Biochemist: The surface in question belongs to a Crp/Fnr family transcriptional regulator from Brochothrix thermosphacta. The binder, an 86-residue minibinder, covers a largely helical patch: greasy leucines, valines and an isoleucine in the middle, with charged and polar side chains around them.
The target's sequence: MKPTEIDLVKKMLANLAYEHIFSDDIIRESVLLSLPDKEQLIFSGDNFDALFCILQGKAFVTSYSEDGAKVIVDTLQPGTFFGDIELYSHRFLALHNVVAVPNTVILKFPLHLINSNLNKNVTFLNFMCQKLTEKLLITSANYSTALLLSSKNKLAKYLVNETELNQSTTFSFSVKRISEVLGVSERHLRRLLNEFEKDHLLLKVKKNVTIIDLVKLHKIAG
The starting binder's sequence: DDDDDDAVSPSLRRFLRIFAAALEALLRAAENGSNPDIGSTFSAAQDAASIRLSRADVDDDEKRRFRRIVRRQSSDFRRRLRRILS

This is the structural model for those sequences.
């Protein structure tokens, strides 16, 4: 890795709160991938021989349904790893494709670096336990349930912000506009609103919403 | 075991790989130092397996195969952990 890239990588890791996970030697021996265009990084059936961390942008884990349609199995945000499942399960054949969006930056840790250094480092191993457990808990819910939980956080954040902007717990509400802002379907958003109303977080009256439990809404928003 | 990959649907297969990976990472952490959360993490993983199976749209034979794999991997984990801690 070039010396100028090392400082950039350290800054990106610090932004993720990962500055203490990797030593300078590990960073120097890693590979920085800057992907200006959409790029498929892993093909189903490939052997994984590295661990990857997304520093910027995102990637999609995709597969094919029985009908041959491409399905998004997972979305990898900055701070997320891939190749970790394969390396620690000792099943190195990729089940799925991994496709990066344009302007994605990835840190690649070659297998020899993992075997010689990282797999003997208790700080890194405890960190990986945390990350794999997080994946396990997310995967334990079906894909639709995991998506709903993320959308609940997004909706809660939106409603908290609207309360602050309007300086009122009652404000006007448009399902169409909010669905576009949050990136969910109107049907999905109506279901979420019904769940929030059932849970006594809000009440809908005509074109307005009234927040009932702002404290709980803040907790859902994170 | 390699045959476990073919015993269940692709989505349950991914879960079982993550389960195996998480348990292996815990064992490696225990071998190389300490992990104060091993017990609670293992318990959470087992709970996650029960939840995942309860939501799976699969037949009873596949449910039984999934439970058998989880049980075997859990038993292996406990045996290896006892050896590390002894």
């Amino acid at each position: 890795m070039k010396p100028t890239e090392i400082d950039l990588v350290k800054k990106m890791l610090a932004n993720l709160a990962y500055e203490h996970i990797f030593s300078d030697d590990i960073i120097r021996e890693s590979v920085l991938l800057s992907l200006p265009d959409k790029e498929q990084l892993i093909f189903s059936g490939d052997n994984f021989d590295a661990l990857f961390c997304i520093l910027q942008g995102k990637a999609f884990v995709t597969s094919y349904s029985e009908d041959g349609a491409k399905v998004i199995v997972d979305t990898l945000q900055p701070g997320t790893f891939f190749g970790d499942i394969e390396l620690y399960s000792h099943r190195f054949l990729a089940l799925h494709n991994v496709v990066a969006v344009p302007n994605t930056v990835i840190l690649k840790f070659p297998l020899h670096l993992i075997n010689s250094n990282l797999n003997k480092n208790v700080t890194f191993l405890n960190f990986m336990c945390q990350k794999l457990t997080e994946k396990l808990l997310i995967t334990s819910a079906n894909y639709s349930t995991a998506l709903l939980l993320s959308s609940k956080n997004k909706l809660a954040k939106y409603l908290v912000n609207e309360t602050e902007l309007n300086q009122s717990t009652t404000f006007s509400f448009s399902v169409k506009r909010i669905s576009e802002v949050l990136g969910v379907s109107e049907r999905h958003l109506r279901r979420l609103l019904n769940e929030f109303e059932k849970d006594h977080l809000l009440l809908k009256v005509k074109k307005n919403v009234t927040i009932i439990d702002l404290v709980k809404l803040h907790k859902i928003a994170g | 075991d390699d045959d476990d990959d073919d015993a269940v649907s692709p989505s349950l297969r991914r879960f079982l790989r993550i389960f195996a990976a998480a348990l292996e990472a815990l064992l490696r952490a225990a071998e190389n130092g300490s992990n104060p959360d091993i017990g609670s993490t293992f318990s959470a993983a087992q709970d996650a397996a029960s939840i995942r199976l309860s939501r799976a749209d699969v037949d009873d034979d596949e449910k039984r195969r999934f439970r058998r794999i989880v049980r075997r991997q859990s038993s292996d984990f406990r045996r290896r952990l006892r050896r590390i801690l002894s």
What holds the two together at the outset?

Structural biologist: Mostly the binder's second helix, with help from its third. Binder Ile18 sits against the target's Ile85 and Leu136, binder Arg14 forms a salt bridge with the target's Asp74, and binder Asp2 and Asp5 pair with the target's Arg91. All of this, including every verdict on binding below, comes from computed models and not from measurements.

Biochemist: The first step puts valine in place of Ala45, on helix 3, which only grazes the target's Leu136. Does that raise, lower or preserve binding?

Structural biologist: It is predicted to lower it, so the starting design stays the incumbent. Val45 rests more fully on Leu136, but binder Thr41 loses the target's Thr133. That loss may matter, though the contacts alone don't settle it.

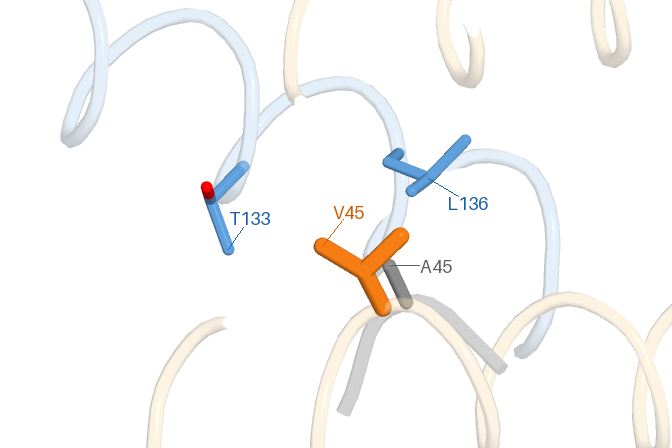
Close-up of valine in place of Ala45, with the old side chain gray, the new one orange and the target's Thr133 and Leu136 blue. Throughout, dashed lines are the polar contacts of just the one model drawn; some don't hold up in repeat predictions, and the text doesn't count them.

Biochemist: Next, leucine in place of Asn32 at the end of helix 2, together with glutamate in place of Arg55 on helix 3. Asn32 touches the target's Lys120 and Leu125; Arg55 touches its Ala141. Is the binder improved?

Structural biologist: It appears not; the models expect worse binding, and the incumbent stays. Leu32 now meets Lys120, Asn121 and Val122, while Glu55 hydrogen-bonds to Ser140. Leucine may be a poor match for the polar Lys120 and Asn121, but the two edits can't be separated.

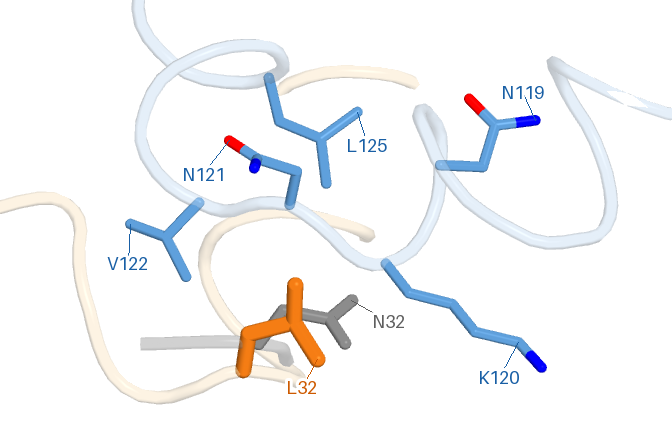
Close-up of leucine in place of Asn32, near the target's Asn119, Lys120, Asn121, Val122 and Leu125.

Biochemist: For my report, a short answer: what is the expected effect of glycine in place of Phe19 plus aspartate in place of Ala29? Both are on helix 2. Phe19 lies on the target's Leu136, and Ala29 lightly touches Val122, Leu125, Asn126 and Cys129.

Structural biologist: Expected to diminish binding, and by a lot, so the incumbent stands. The model finds no reliable placement, so there are no new contacts to read. Glycine gives up a greasy side chain and aspartate brings charge near greasy residues; either could hurt.

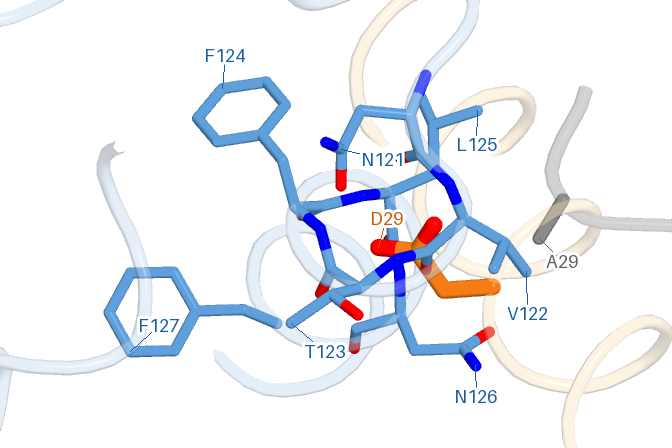
Close-up of aspartate in place of Ala29, laid onto the earlier design's pose, near the target's Asn121 to Phe127.

Biochemist: Then threonine in place of Ala48, on helix 3 against the target's Leu136. What's the likely effect?

Structural biologist: Likely a large loss in binding, by prediction; the incumbent is kept. Thr48 reaches both Leu136 and Leu137, yet binder Phe15 loses Ser140 and binder Thr41 loses Thr133. There is probably little room here for more than alanine.

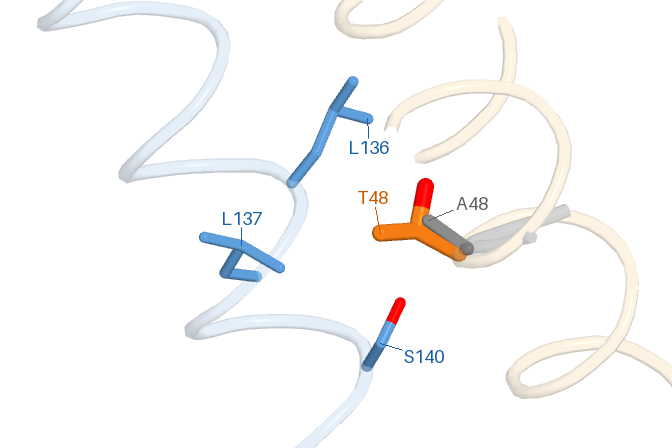
Close-up of threonine in place of Ala48, near the target's Leu136, Leu137 and Ser140.

Biochemist: The following step pairs aspartate in place of Phe15 with tryptophan in place of Arg17, both on helix 2. Phe15 covers the target's Leu136, Thr139 and Ser140. Arg17 lies on Arg91 and Leu95, and its side chain hydrogen-bonds to the backbone of Leu93. Would the pair tighten or loosen the grip?

Structural biologist: Tighten it, by prediction, and this double variant becomes the incumbent. Asp15 keeps only Leu136, and Trp17 lies on Arg91 and Leu95. The binder's Asp1, Asp2 and Asp5 lose their contacts with Arg91, so the gain isn't a matter of more contacts there. Removing one arginine from beside another probably helps, but the share owed to Asp15 is unknown.

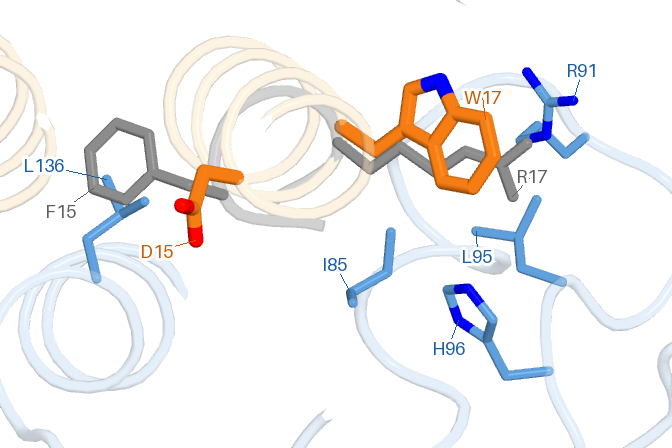
Close-up of tryptophan in place of Arg17 and aspartate in place of Phe15, with the old binder laid onto the new pose, near the target's Ile85, Arg91, Leu95, His96 and Leu136.

Biochemist: I'm tempted to drop leucine in place of Ala21 with alanine in place of Gly33. Ala21, on helix 2, touches the target's Ile85, Tyr88 and Leu132; Gly33, in the loop after it, just reaches Val122. Would I miss a better binder?

Structural biologist: No, drop it; predicted binding declines sharply, and the incumbent holds. The modelled pose is too uncertain to give contacts. Leucine may be too big for the space Ala21 fills, though Ala33 could share the blame.

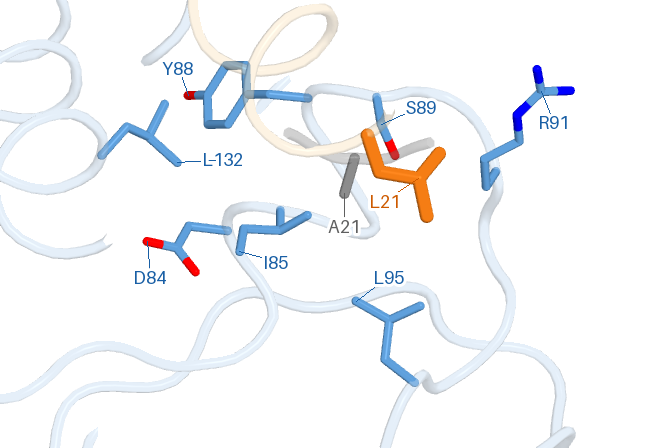
Close-up of leucine in place of Ala21, near the target's Asp84, Ile85, Tyr88, Ser89, Arg91, Leu95 and Leu132.

Biochemist: Now leucine in place of Ala29, which rests on the target's Leu125. Does it raise, lower or preserve binding?

Structural biologist: It is predicted to lower it, and the incumbent is unchanged. Leu29 touches Val122, Leu125, Asn126 and Cys129, but binder Ile18 loses Leu132 and binder Ala25 loses Cys129. The larger side chain may be disturbing its neighbours.

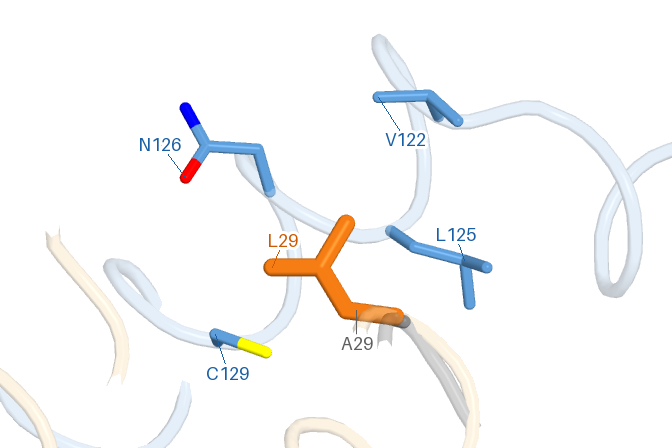
Close-up of leucine in place of Ala29, near the target's Val122, Leu125, Asn126 and Cys129.

Biochemist: Is the binder improved by valine in place of Ala29 along with isoleucine in place of Arg55? Ala29 still rests on Leu125, and Arg55 has no lasting contact in the incumbent.

Structural biologist: It appears not; binding is predicted to be far worse, and the incumbent remains. Val29 touches Leu125 and Asn126, and Ile55 finds no stable partner. Binder Ala25 and Thr41 both lose Cys129. Bulk at 29 is again a plausible cause, but Ile55 came with it.

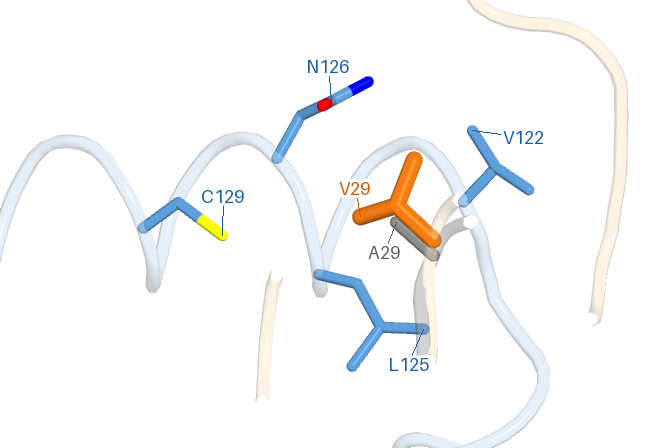
Close-up of valine in place of Ala29, near the target's Val122, Leu125, Asn126 and Cys129.

Biochemist: A short answer again, please: what is expected of arginine in place of Ala29 with valine in place of Ile51? Ile51, on helix 3, sits on the target's Leu137.

Structural biologist: Expected to diminish binding greatly, leaving the incumbent in place. The binder shifts on the target. Arg29 gains a hydrogen bond to Asn126, but binder Asn35 loses its own to that residue, and Val51 only grazes Asn142. A long charged side chain at 29 and a shorter greasy one at 51 could each contribute.

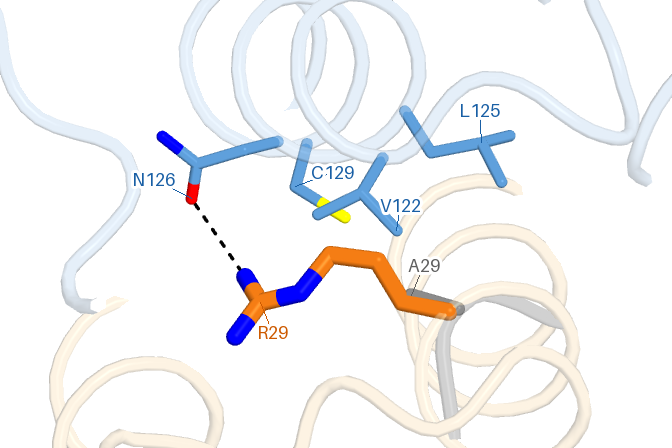
Close-up of arginine in place of Ala29, with the old binder laid onto the new pose, near the target's Val122, Leu125, Asn126 and Cys129.

Biochemist: What's the likely effect of methionine in place of Arg28 and serine in place of Ala49? Arg28, on helix 2, lies over the target's Tyr88 and Leu125; Ala49, on helix 3, is barely in reach of Leu136.

Structural biologist: Likely a large loss in binding, as modelled, so the incumbent stays. No dependable pose emerges. Methionine lacks arginine's charge, which may suit the spot beside Tyr88, but Ser49 can't be ruled out as the cause.

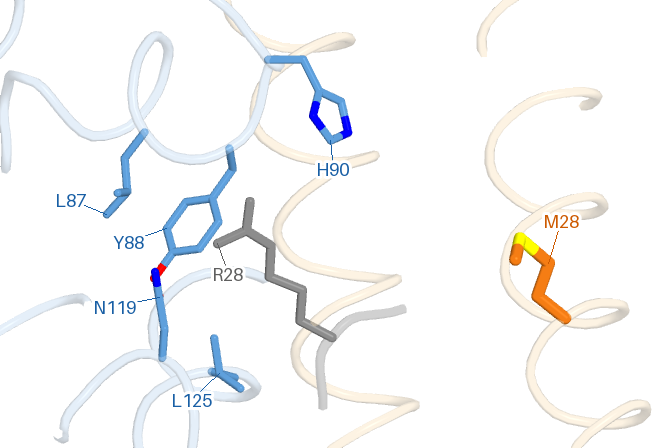
Close-up of methionine in place of Arg28, laid onto the earlier design's pose, near the target's Leu87, Tyr88, His90, Asn119 and Leu125.

Biochemist: Would isoleucine in place of Ala25, on helix 2 against the target's Tyr88 and Cys129, tighten or loosen the grip?

Structural biologist: Loosen it considerably, by prediction; the incumbent is retained. Ile25 touches more, adding Leu125, Met128 and Leu132, while binder Ala21 loses Ile85. More contact with a worse result suggests the bulkier side chain is crowded.

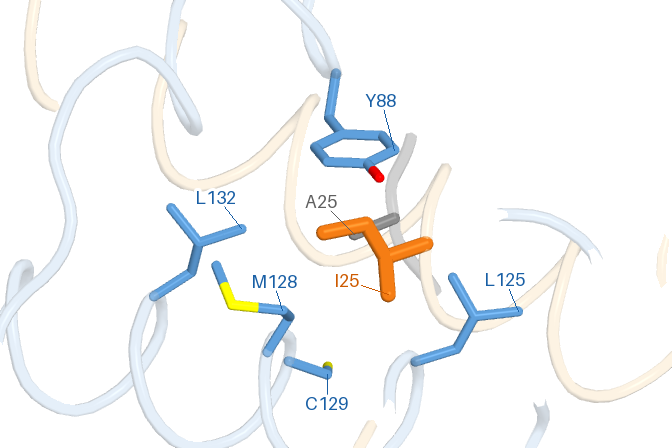
Close-up of isoleucine in place of Ala25, near the target's Tyr88, Leu125, Met128, Cys129 and Leu132.

Biochemist: Should I drop tyrosine in place of Ala21 with histidine in place of Arg28? Ala21 touches Ile85, Tyr88 and Leu132; Arg28 covers Tyr88 and Leu125.

Structural biologist: Yes, drop it; much weaker binding is predicted, and the incumbent stands. The model can't place this variant with confidence. Tyrosine is far larger than alanine, a likely problem, but the histidine edit is tied up with it.

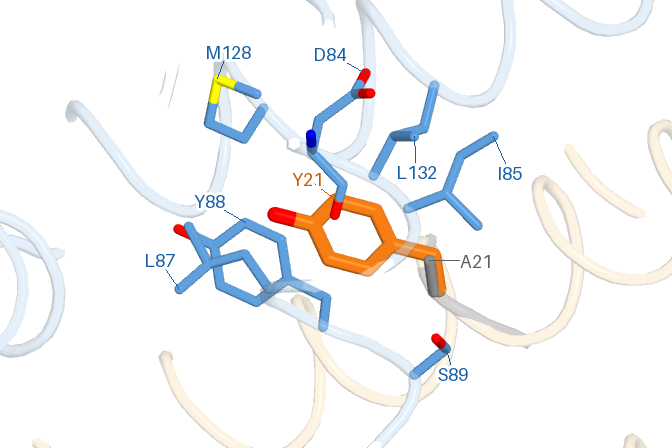
Close-up of tyrosine in place of Ala21, laid onto the earlier design's pose, near the target's Asp84, Ile85, Leu87, Tyr88, Ser89, Met128 and Leu132.

Biochemist: Valine in place of Trp17, then. The tryptophan lies on the target's Arg91 and Leu95. Is binding raised, lowered or preserved?

Structural biologist: Preserved, by prediction; the incumbent keeps Trp17. Val17 still touches Arg91 but gives up Leu95. Both side chains are uncharged, which may be what counts beside Arg91.

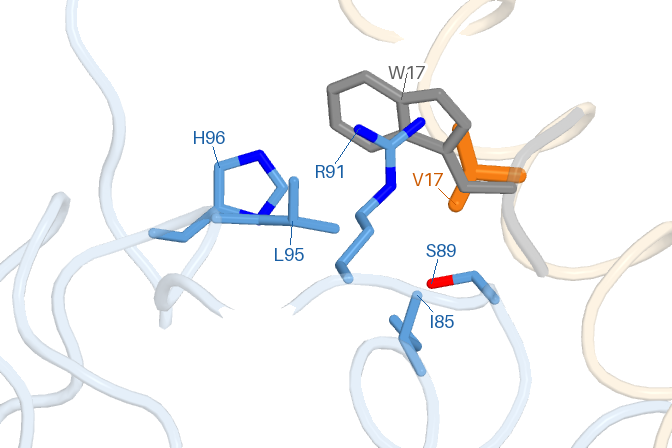
Close-up of valine in place of Trp17, near the target's Ile85, Ser89, Arg91, Leu95 and His96.

Biochemist: Is the binder improved by serine in place of Ala45 with valine in place of Ala48? Ala45 brushes Thr133 and Leu136; Ala48 sits on Leu136 and Leu137.

Structural biologist: It appears not; the prediction is far worse binding, and the incumbent holds. The pose is unresolved. Valine, like threonine, is bulkier than alanine at 48, so crowding is a fair guess, with Ser45's part unknown.

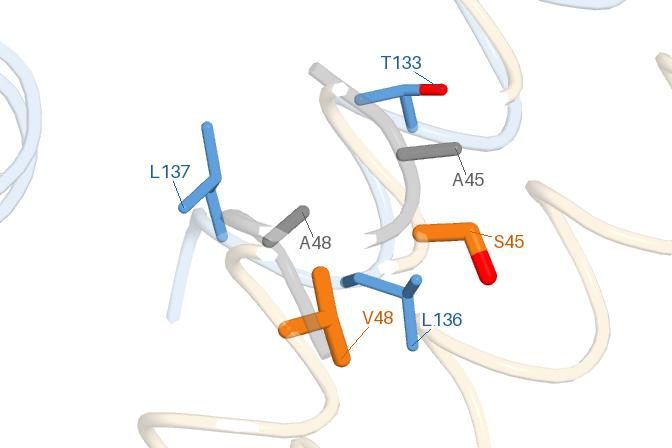
Close-up of valine in place of Ala48 and serine in place of Ala45, laid onto the earlier design's pose, near the target's Thr133, Leu136 and Leu137.

Biochemist: Valine in place of Ala45 comes up again, now on the incumbent with Asp15 and Trp17. Ala45 still only brushes Thr133 and Leu136. What is the expected effect?

Structural biologist: Expected to enhance binding, so Val45 joins Asp15 and Trp17 in the new incumbent. Val45 touches Thr133, Leu136 and now Cys129, all lightly, and binder Thr41 loses Cys129. The contacts don't explain why this edit does better here than on the starting design; the surroundings evidently matter.

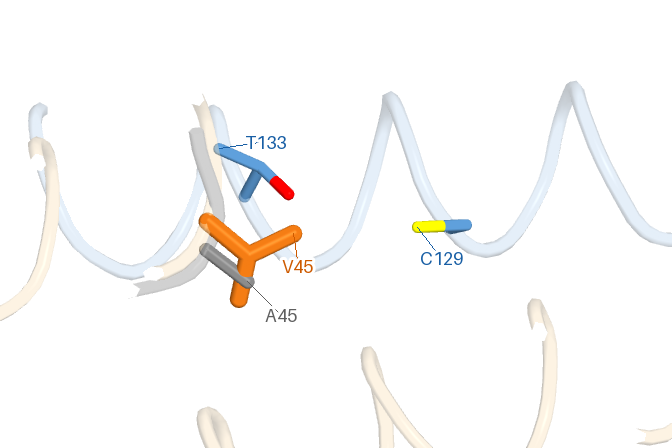
Close-up of valine in place of Ala45, near the target's Cys129 and Thr133.

Biochemist: And valine in place of Ala44, on helix 3, which just touches Thr133? What's the likely effect?

Structural biologist: Likely no real change, by prediction, so the incumbent keeps Ala44. Val44 grazes Thr133 just as alanine does, which fits a position at the edge of the contact.

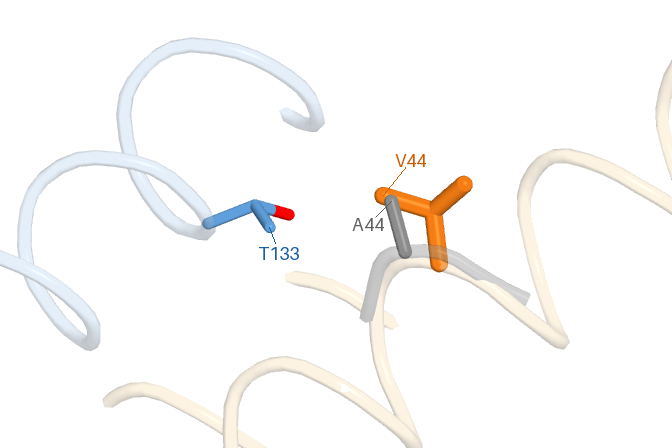
Close-up of valine in place of Ala44, near the target's Thr133.

Biochemist: Which design stands as the overall best?

Structural biologist: The one carrying Asp15, Trp17 and Val45, predicted to bind far better than the starting design.
Its sequence: DDDDDDAVSPSLRRDLWIFAAALEALLRAAENGSNPDIGSTFSAVQDAASIRLSRADVDDDEKRRFRRIVRRQSSDFRRRLRRILS

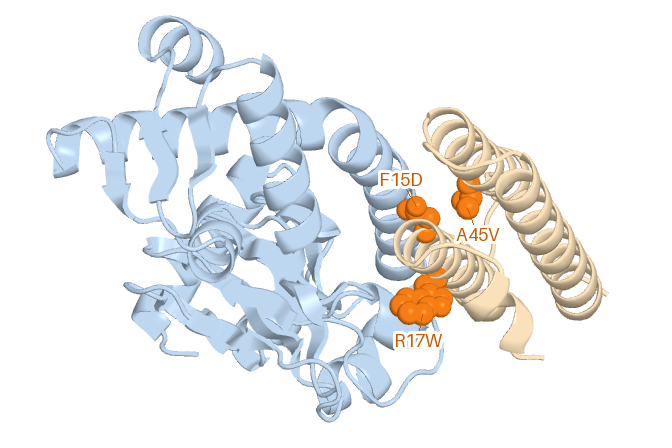
The whole final complex, target pale blue and binder pale orange, with the side chains that differ from the start as orange spheres.

Biochemist: So what does this target want from a binder?

Structural biologist: The predictions favor small side chains where the helices lie close to it. Alanine at 25, 29 and 48 beats every larger residue tried, and single edits support that at each position. Ala21 looks similar, but its replacements always came with another edit. Contact alone is a poor guide, since several losing variants touch more of the target.

Beside the target's Arg91, they favor an uncharged residue at 17, tryptophan or valine, over arginine, though that lesson rests on a step that also changed Phe15. In the final model, binder Asp5 supplies the negative charge that Arg91 can pair with, and binder Arg14 pairs with Asp74.

Greasy Ile18 and Ile51 suit the patch around Ile85, Leu132, Leu136 and Leu137. Keeping Ile51 and Arg28 looks prudent, although neither was changed alone. Binder Glu24, Asn35 and Arg55 add hydrogen bonds to His90, Asn126 and Ser140. Valine at 45 is favored only alongside Asp15 and Trp17. What to avoid, then, is bulk at the close-fitting alanines and positive charge next to Arg91.